Biochemist: The target is a GyrI-like domain-containing protein from Streptomyces, possibly just one domain of it, and the design is an 85-residue minibinder.

Target sequence: MEYRTVRERSAIGIREVVDRQDVASWWQGALGELCGFVAARGLRCTGPIGGLFASELLQDERGEALVFVPVDGDARPVGRIDPVVVPGAELAVAIHRGPLQTIDLTYGDLCVYAARHEIGVDGPLREFYLRGPLDVTDEHDWVTEVGWPIFRSNG

Starting binder: MKARELVKRFVKKVEKMVEKNEDVDIDEIIKELRELESEINDDDDDEVSATFDRNDNGRLILFLFLRQKNSYGFPAFPYSIKISR

A model of the two together, with the target as the first chain:
């Protein structure tokens, strides 16, 4: 477990309210659409592609999800792809290696850590695809940083 | 889904036990947990499991993990419940 401060970032992304049962299918489609757009337009990414997932998806079976690519400058909206601002946060982070089918175990480790140390706060859960679809085709080579929102004081 | 509703009902029941009490009956929580596990784990698609652990202040926490095989790694997130001591 490590702590990470992430800054607010300008990005493009796809943001929708989705049913939990559809999130995996939605994610694959949205990510593919976003990656295709980046490639077709030759956009310069200023950081890893990522995801934000509202806690309502955990609790209420329906909530907001966002897939985003940090970019410099404005891109004109196309279909579901819009300019977005990804908010800053303090995170407890862990690395998930390989396919995302077991990413729930990595979230579990973060949940236990945040609860044990009484640092967890409300906020979206985060994924940063450090080595992902824009970098490698084989899911077994994927590296994902998973972030749990926390409170951190310097005291 | 039915498994998530069962887990939510269990969580609310435990939270009410904790709210009402000086000393929570851990054996009753374990009994309720076994019933929940029996109802959910009969289904090949869903699995619930649990762990008790203490936080930095020595308070007991119940962690529940619901895994749903048809969800492709998202969104089977764990639950945590502070058990008053």
């Amino acid at each position: 477990m490590e702590y990470r401060t992430v800054r607010e970032r300008s990005a493009i992304g796809i943001r929708e309210v989705v049913d939990r049962q559809d999130v995996a299918s939605w994610w694959q489609g949205a990510l593919g659409e976003l990656c295709g757009f980046v490639a077709a337009r030759g956009l310069r990414c200023t950081g890893p592609i990522g995801g934000l997932f509202a806690s309502e998806l955990l609790q209420d079976e329906r909530g907001e999800a966002l897939v985003f690519v940090p970019v410099d400058g404005d891109a004109r909206p196309v279909g579901r792809i819009d300019p977005v601002v990804v908010p800053g946060a303090e995170l407890a982070v862990a690395i998930h290696r390989g396919p995302l089918q077991t990413i729930d175990l990595t979230y579990g480790d973060l949940c236990v850590y945040a609860a044990r140390h009484e640092i967890g706060v409300d906020g979206p859960l985060r994924e940063f695809y450090l080595r992902g679809p824009l970098d490698v085709t084989d899911e077994h080579d994927w590296v994902t940083e998973v972030g749990w929102p926390i409170f951190r004081s310097n005291g | 889904m039915k498994a998530r509703e069962l887990v939510k009902r269990f969580v609310k029941k435990v939270e009410k036990m904790v709210e009402k009490n000086e000393d929570v009956d851990i054996d009753e929580i374990i009994k309720e947990l076994r019933e929940l596990e029996s109802e959910i784990n009969d289904d090949d698609d869903d699995e619930v499991s649990a762990t008790f652990d203490r936080n930095d202040n020595g308070r007991l926490i119940l962690f529940l993990f619901l895994r749903q095989k048809n969800s492709y790694g998202f969104p089977a997130f764990p639950y945590s419940i502070k058990i008053s001591r």

What is the site like?

Structural biologist: It is largely helical, with nonpolar target residues such as L58, V112 and A115 among charged ones such as R20, D104, R116 and E118. All structures and binding outcomes here are computed, and none is backed by experiment.

Biochemist: The first trial is M1->G + A76->V, both in binder loops. M1 has no lasting contact, and A76 rests against target D104. Where does this land relative to the parent, our best design so far?

Structural biologist: On par in the predictions, so the parent stays. G1 makes no lasting contact either, and V76 only grazes target R20, L58 and D104.

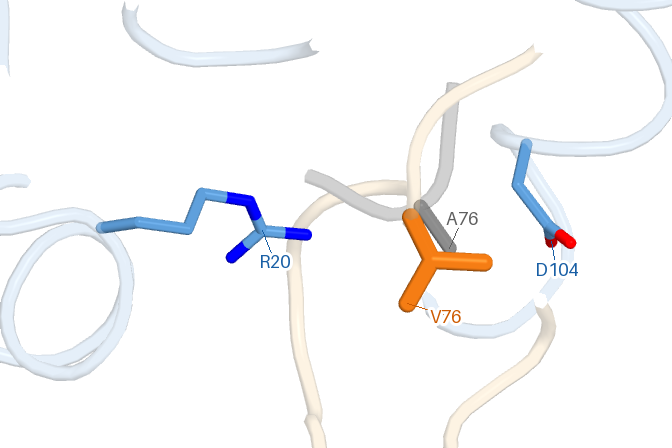
A76->V near target R20 and D104, with the old side chain gray, the new one orange and target residues blue. These views use one predicted model apiece and draw its polar contacts as dashes; the discussion ignores those that don't recur across predictions.

Biochemist: Binder N55, on the first strand, lies against target R116 and E118, hydrogen-bonding to the latter. Loop residue D56 bonds to target H117 and, backbone to backbone, R116. Would N55->I + D56->Y compromise the hold?

Structural biologist: Yes, predicted binding falls, and no reliable pose emerges. Losing polar side-chain bonds may be why, but neither mutation can be singled out.

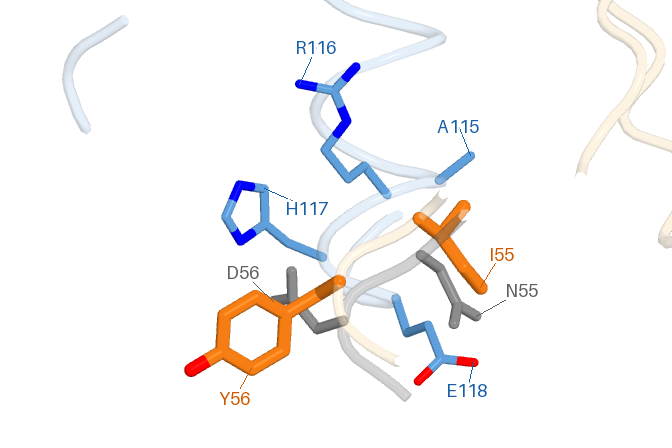
N55->I + D56->Y with target A115, R116, H117 and E118.

Biochemist: Binder loop residue P78 nestles against target Y107, G108 and C111. Is it true that P78->K leaves binding unaffected?

Structural biologist: No, binding is predicted to drop, and the pose becomes uncertain. A long, charged lysine probably suits this nonpolar patch less than a compact ring that also stiffens the loop.

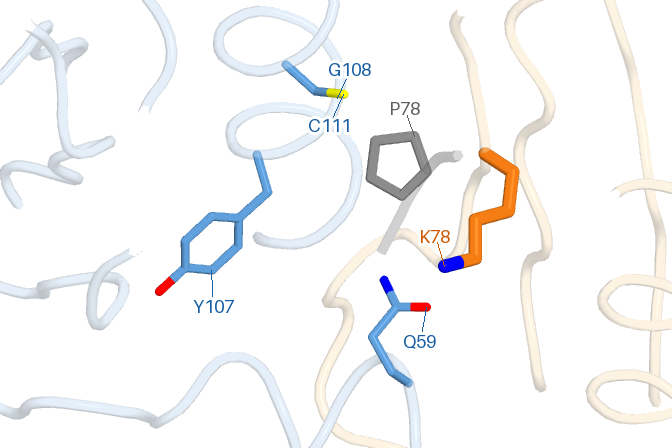
P78->K laid onto the parent's pose, with target Q59, Y107, G108 and C111.

Biochemist: R4, in the binder's first helix, forms a salt bridge with target E61, bonds to L58's backbone and touches the like-charged R20. Binder P75's backbone bonds to that same arginine. Will R4->S + P75->V engage the target more strongly?

Structural biologist: No, about as strongly in the model. S4 hydrogen-bonds to target E61, while V75 keeps the backbone bond and leans on R20. Lost attraction and relieved repulsion may offset each other.

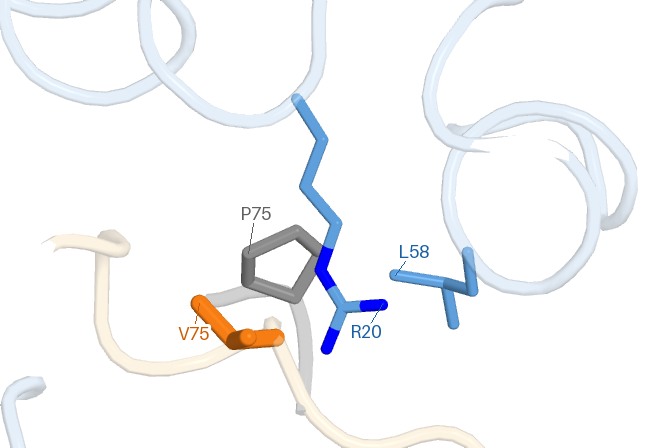
P75->V with target R20 and L58.

Biochemist: K82, on the binder's third strand, just brushes target E118. How would you rate K82->R?

Structural biologist: Most likely neutral for predicted binding. R82 gains a salt bridge with target E118, but that isn't enough to displace the parent.

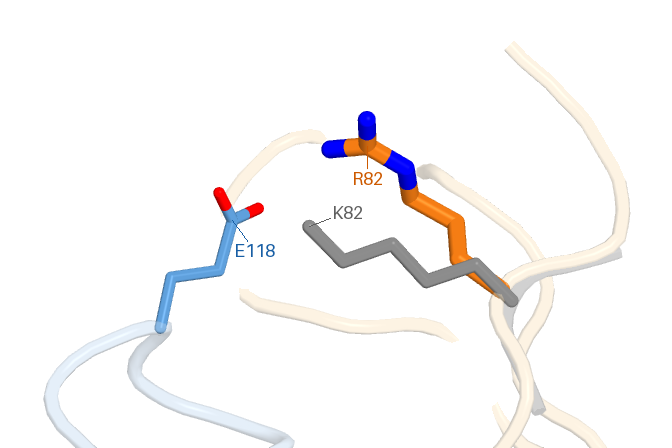
K82->R with target E118.

Biochemist: Binder A76 still rests against target D104. Where does A76->V land by itself?

Structural biologist: Level with the parent, as computed. Valine only skims target R20 and D104, so its extra carbons seem to add little.

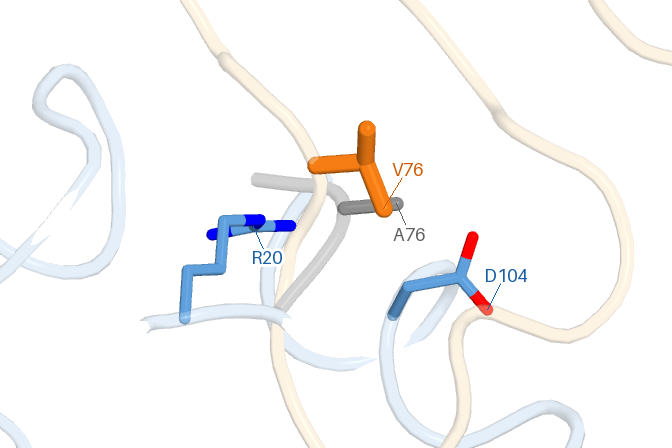
A76->V with target R20 and D104.

Biochemist: Would N55->E, replacing the binder amide that touches target R116 and bonds to E118, compromise the hold?

Structural biologist: Yes, the predicted loss is large, with no dependable pose. Glutamate can't ordinarily donate a hydrogen bond, and it probably repels target E118.

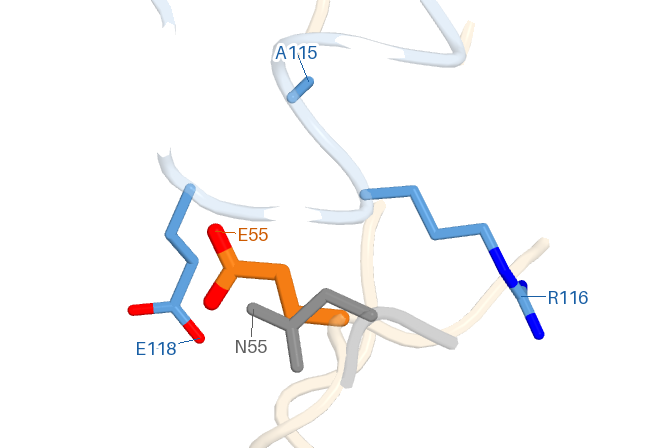
N55->E with target A115, R116 and E118.

Biochemist: R67, on the binder's second strand, forms a salt bridge with target D104 and touches L105. Is binding unaffected by R67->Y?

Structural biologist: No, it is expected to weaken, and the binder can't be placed with confidence. Tyrosine presumably can't make up for the lost charge pair.

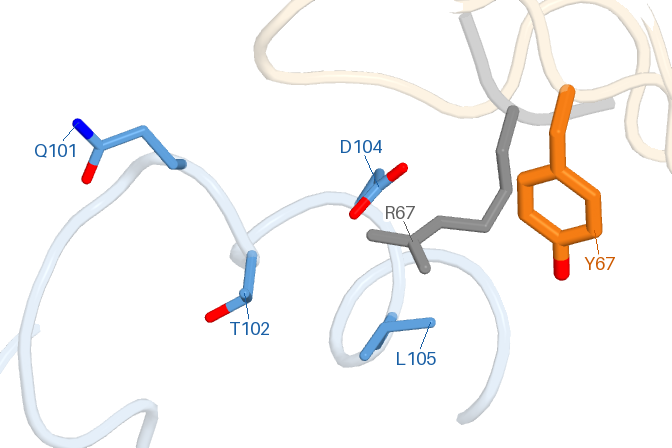
R67->Y with target Q101, T102, D104 and L105.

Biochemist: Back at binder N55, between target R116 and E118, will N55->R engage more strongly?

Structural biologist: No, less strongly in the prediction, with the pose unresolved. Arginine might crowd the spot or repel target R116. With both charges faring poorly, a small neutral residue seems preferable.

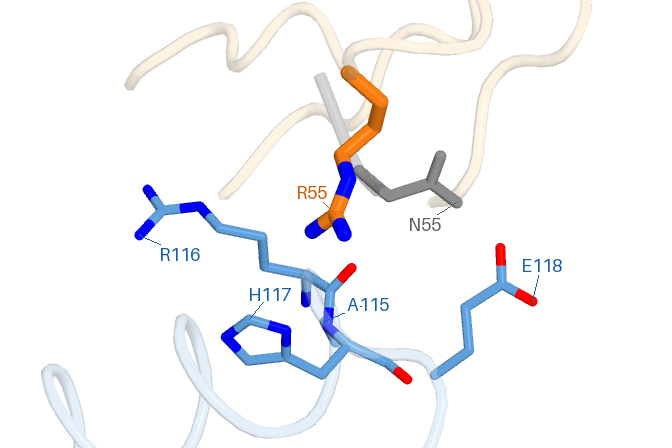
N55->R laid onto the parent's pose, with target A115, R116, H117 and E118.

Biochemist: Binder D56 bonds to target H117 and the R116 backbone. How do you rate D56->R?

Structural biologist: Harmful, the predictions suggest, and no trustworthy pose remains. The target's histidine may favor an acidic hydrogen-bond acceptor, which arginine is not.

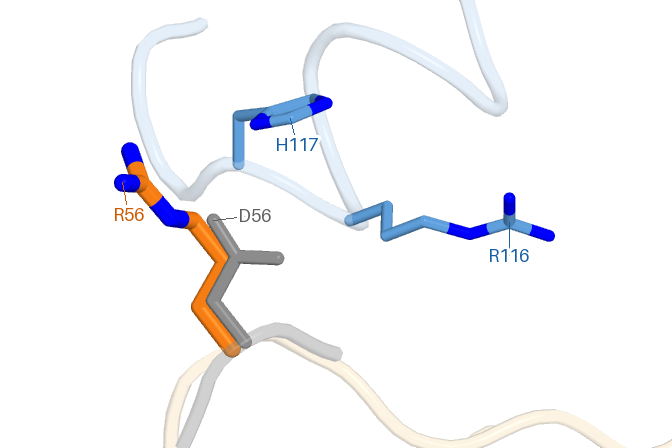
D56->R with target R116 and H117.

Biochemist: On the binder's first strand, D53 forms a salt bridge with target R116, and N55 touches R116 and bonds to E118. Where does D53->E + N55->T land?

Structural biologist: Above the parent in predicted binding, so both are carried forward. E53 keeps the bridge and also reaches target V112, while T55 preserves asparagine's contacts. Binder N57 now also lies against target E118, and binder R59 forms a salt bridge with it. Longer reach or threonine's liking for strands could help, but the credit can't be divided.

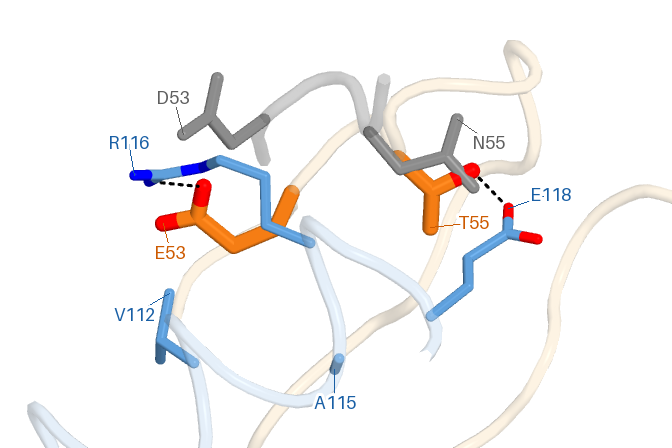
D53->E + N55->T with target V112, A115, R116 and E118.

Biochemist: In this new parent, D56 still bonds to target H117 and the R116 backbone. Would D56->E compromise the hold?

Structural biologist: Unlikely; the modelled hold is about the same, and D56 stays. Glutamate makes the same bonds, suggesting that the acidic group matters more than its exact reach.

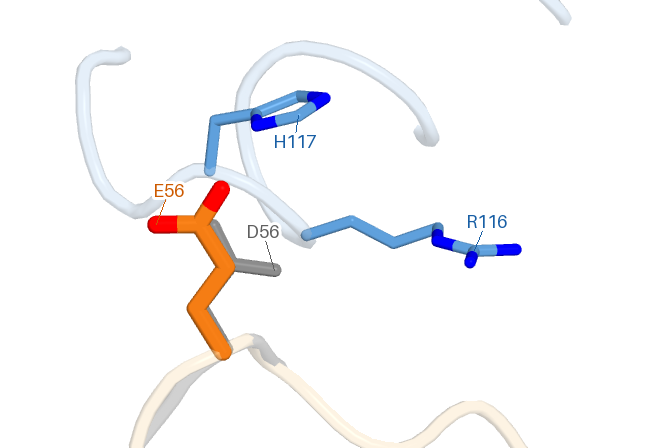
D56->E with target R116 and H117.

Biochemist: E5, in the binder's first helix, has no persistent contact, while binder R67 pairs with target D104 and touches L105. Does E5->K + R67->E leave binding unaffected?

Structural biologist: No, predicted binding drops. Neither new residue stays in touch with the target. An acid facing target D104 is the likelier cause, consistent with the tyrosine result, though the mutations aren't separated.

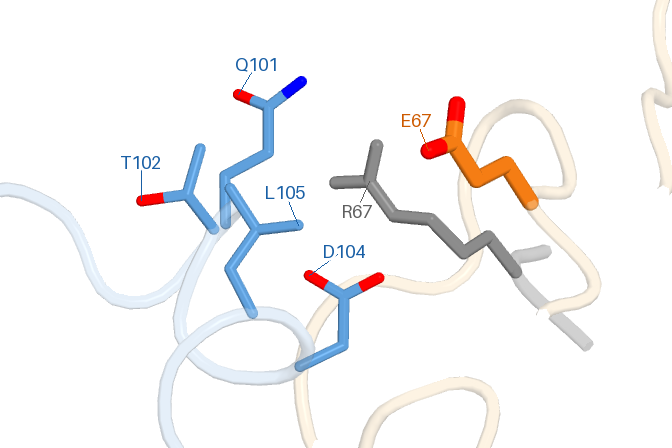
R67->E with target Q101, T102, D104 and L105.

Biochemist: Binder A76 now only grazes target R20 and D104. Will A76->L engage more strongly?

Structural biologist: No, about equally in the model, so alanine stays. Leucine settles against target D104, but nonpolar bulk probably gains little between charged residues.

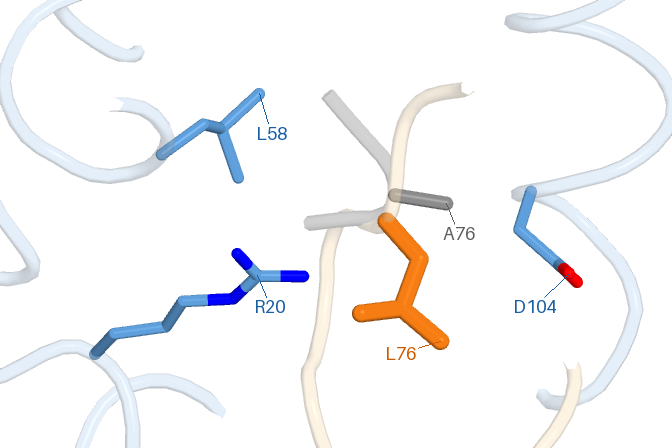
A76->L with target R20, L58 and D104.

Biochemist: Binder loop residue F77 sits against target L58 and L125. How do you rate F77->Y?

Structural biologist: Beneficial, with a large predicted gain, and this becomes the parent. Y77 keeps target L58 and trades L125 for S55, Q59 and W148, while binder P75 picks up target F53. The hydroxyl may suit these partly polar surroundings, although no hydrogen bond is evident.

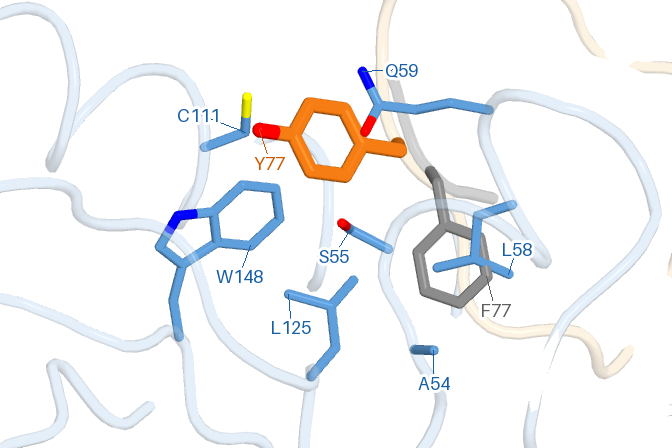
F77->Y with target A54, S55, L58, Q59, C111, L125 and W148.

Biochemist: In the same binder loop, F74 lies against target V23 and A24. Where does F74->L land?

Structural biologist: Above the parent, as computed, so it is kept. Leucine touches the same residues, and the contacts don't explain the gain.

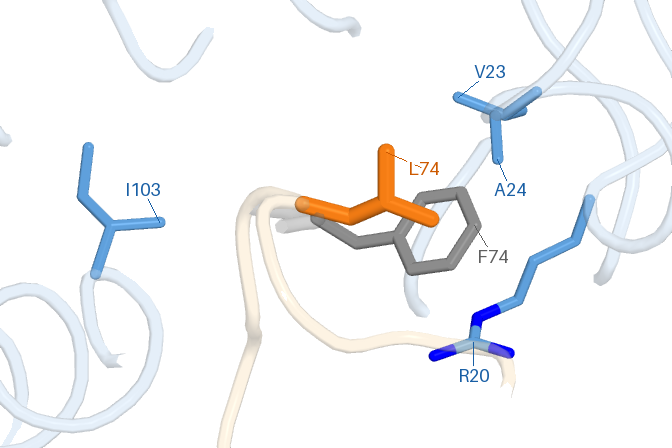
F74->L with target R20, V23, A24 and I103.

Biochemist: Which design is best overall?

Structural biologist: The one carrying D53->E + N55->T + F74->L + F77->Y. It is predicted to bind far better than the start, with a confidently modelled interface.

Final binder: MKARELVKRFVKKVEKMVEKNEDVDIDEIIKELRELESEINDDDDDEVSATFERTDNGRLILFLFLRQKNSYGLPAYPYSIKISR

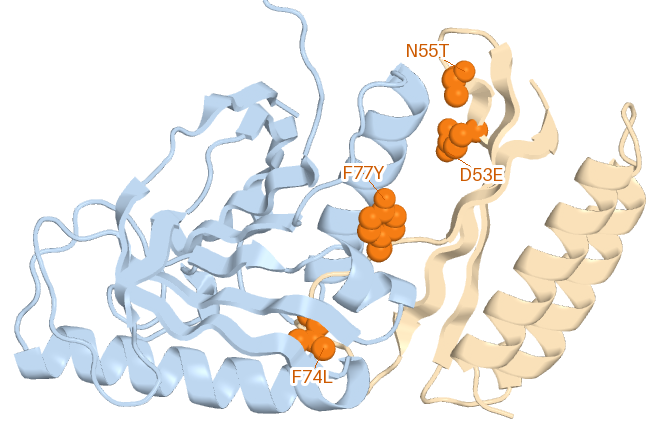
The final complex, target pale blue and binder pale orange, with side chains that differ from the start as orange spheres.

Biochemist: So what does this target want from a binder?

Structural biologist: In the binder's loop, the predictions favor tyrosine at 77 against target L58, Q59 and W148, leucine at 74 against V23 and A24, and proline at 78 beside C111. Binder F63 and F65 cover the helix around target V112, though neither is varied here.

Among the polar contacts, they favor binder E53 together with a small, neutral T55 along target R116 and E118, an acid at 56 for target H117, and arginine at 67 for target D104. They argue against glutamate or arginine at binder position 55, arginine at 56, lysine at 78 and giving up the positive charge at 67. Extra nonpolar bulk at 76, or a new salt bridge from 82, brings no clear predicted benefit.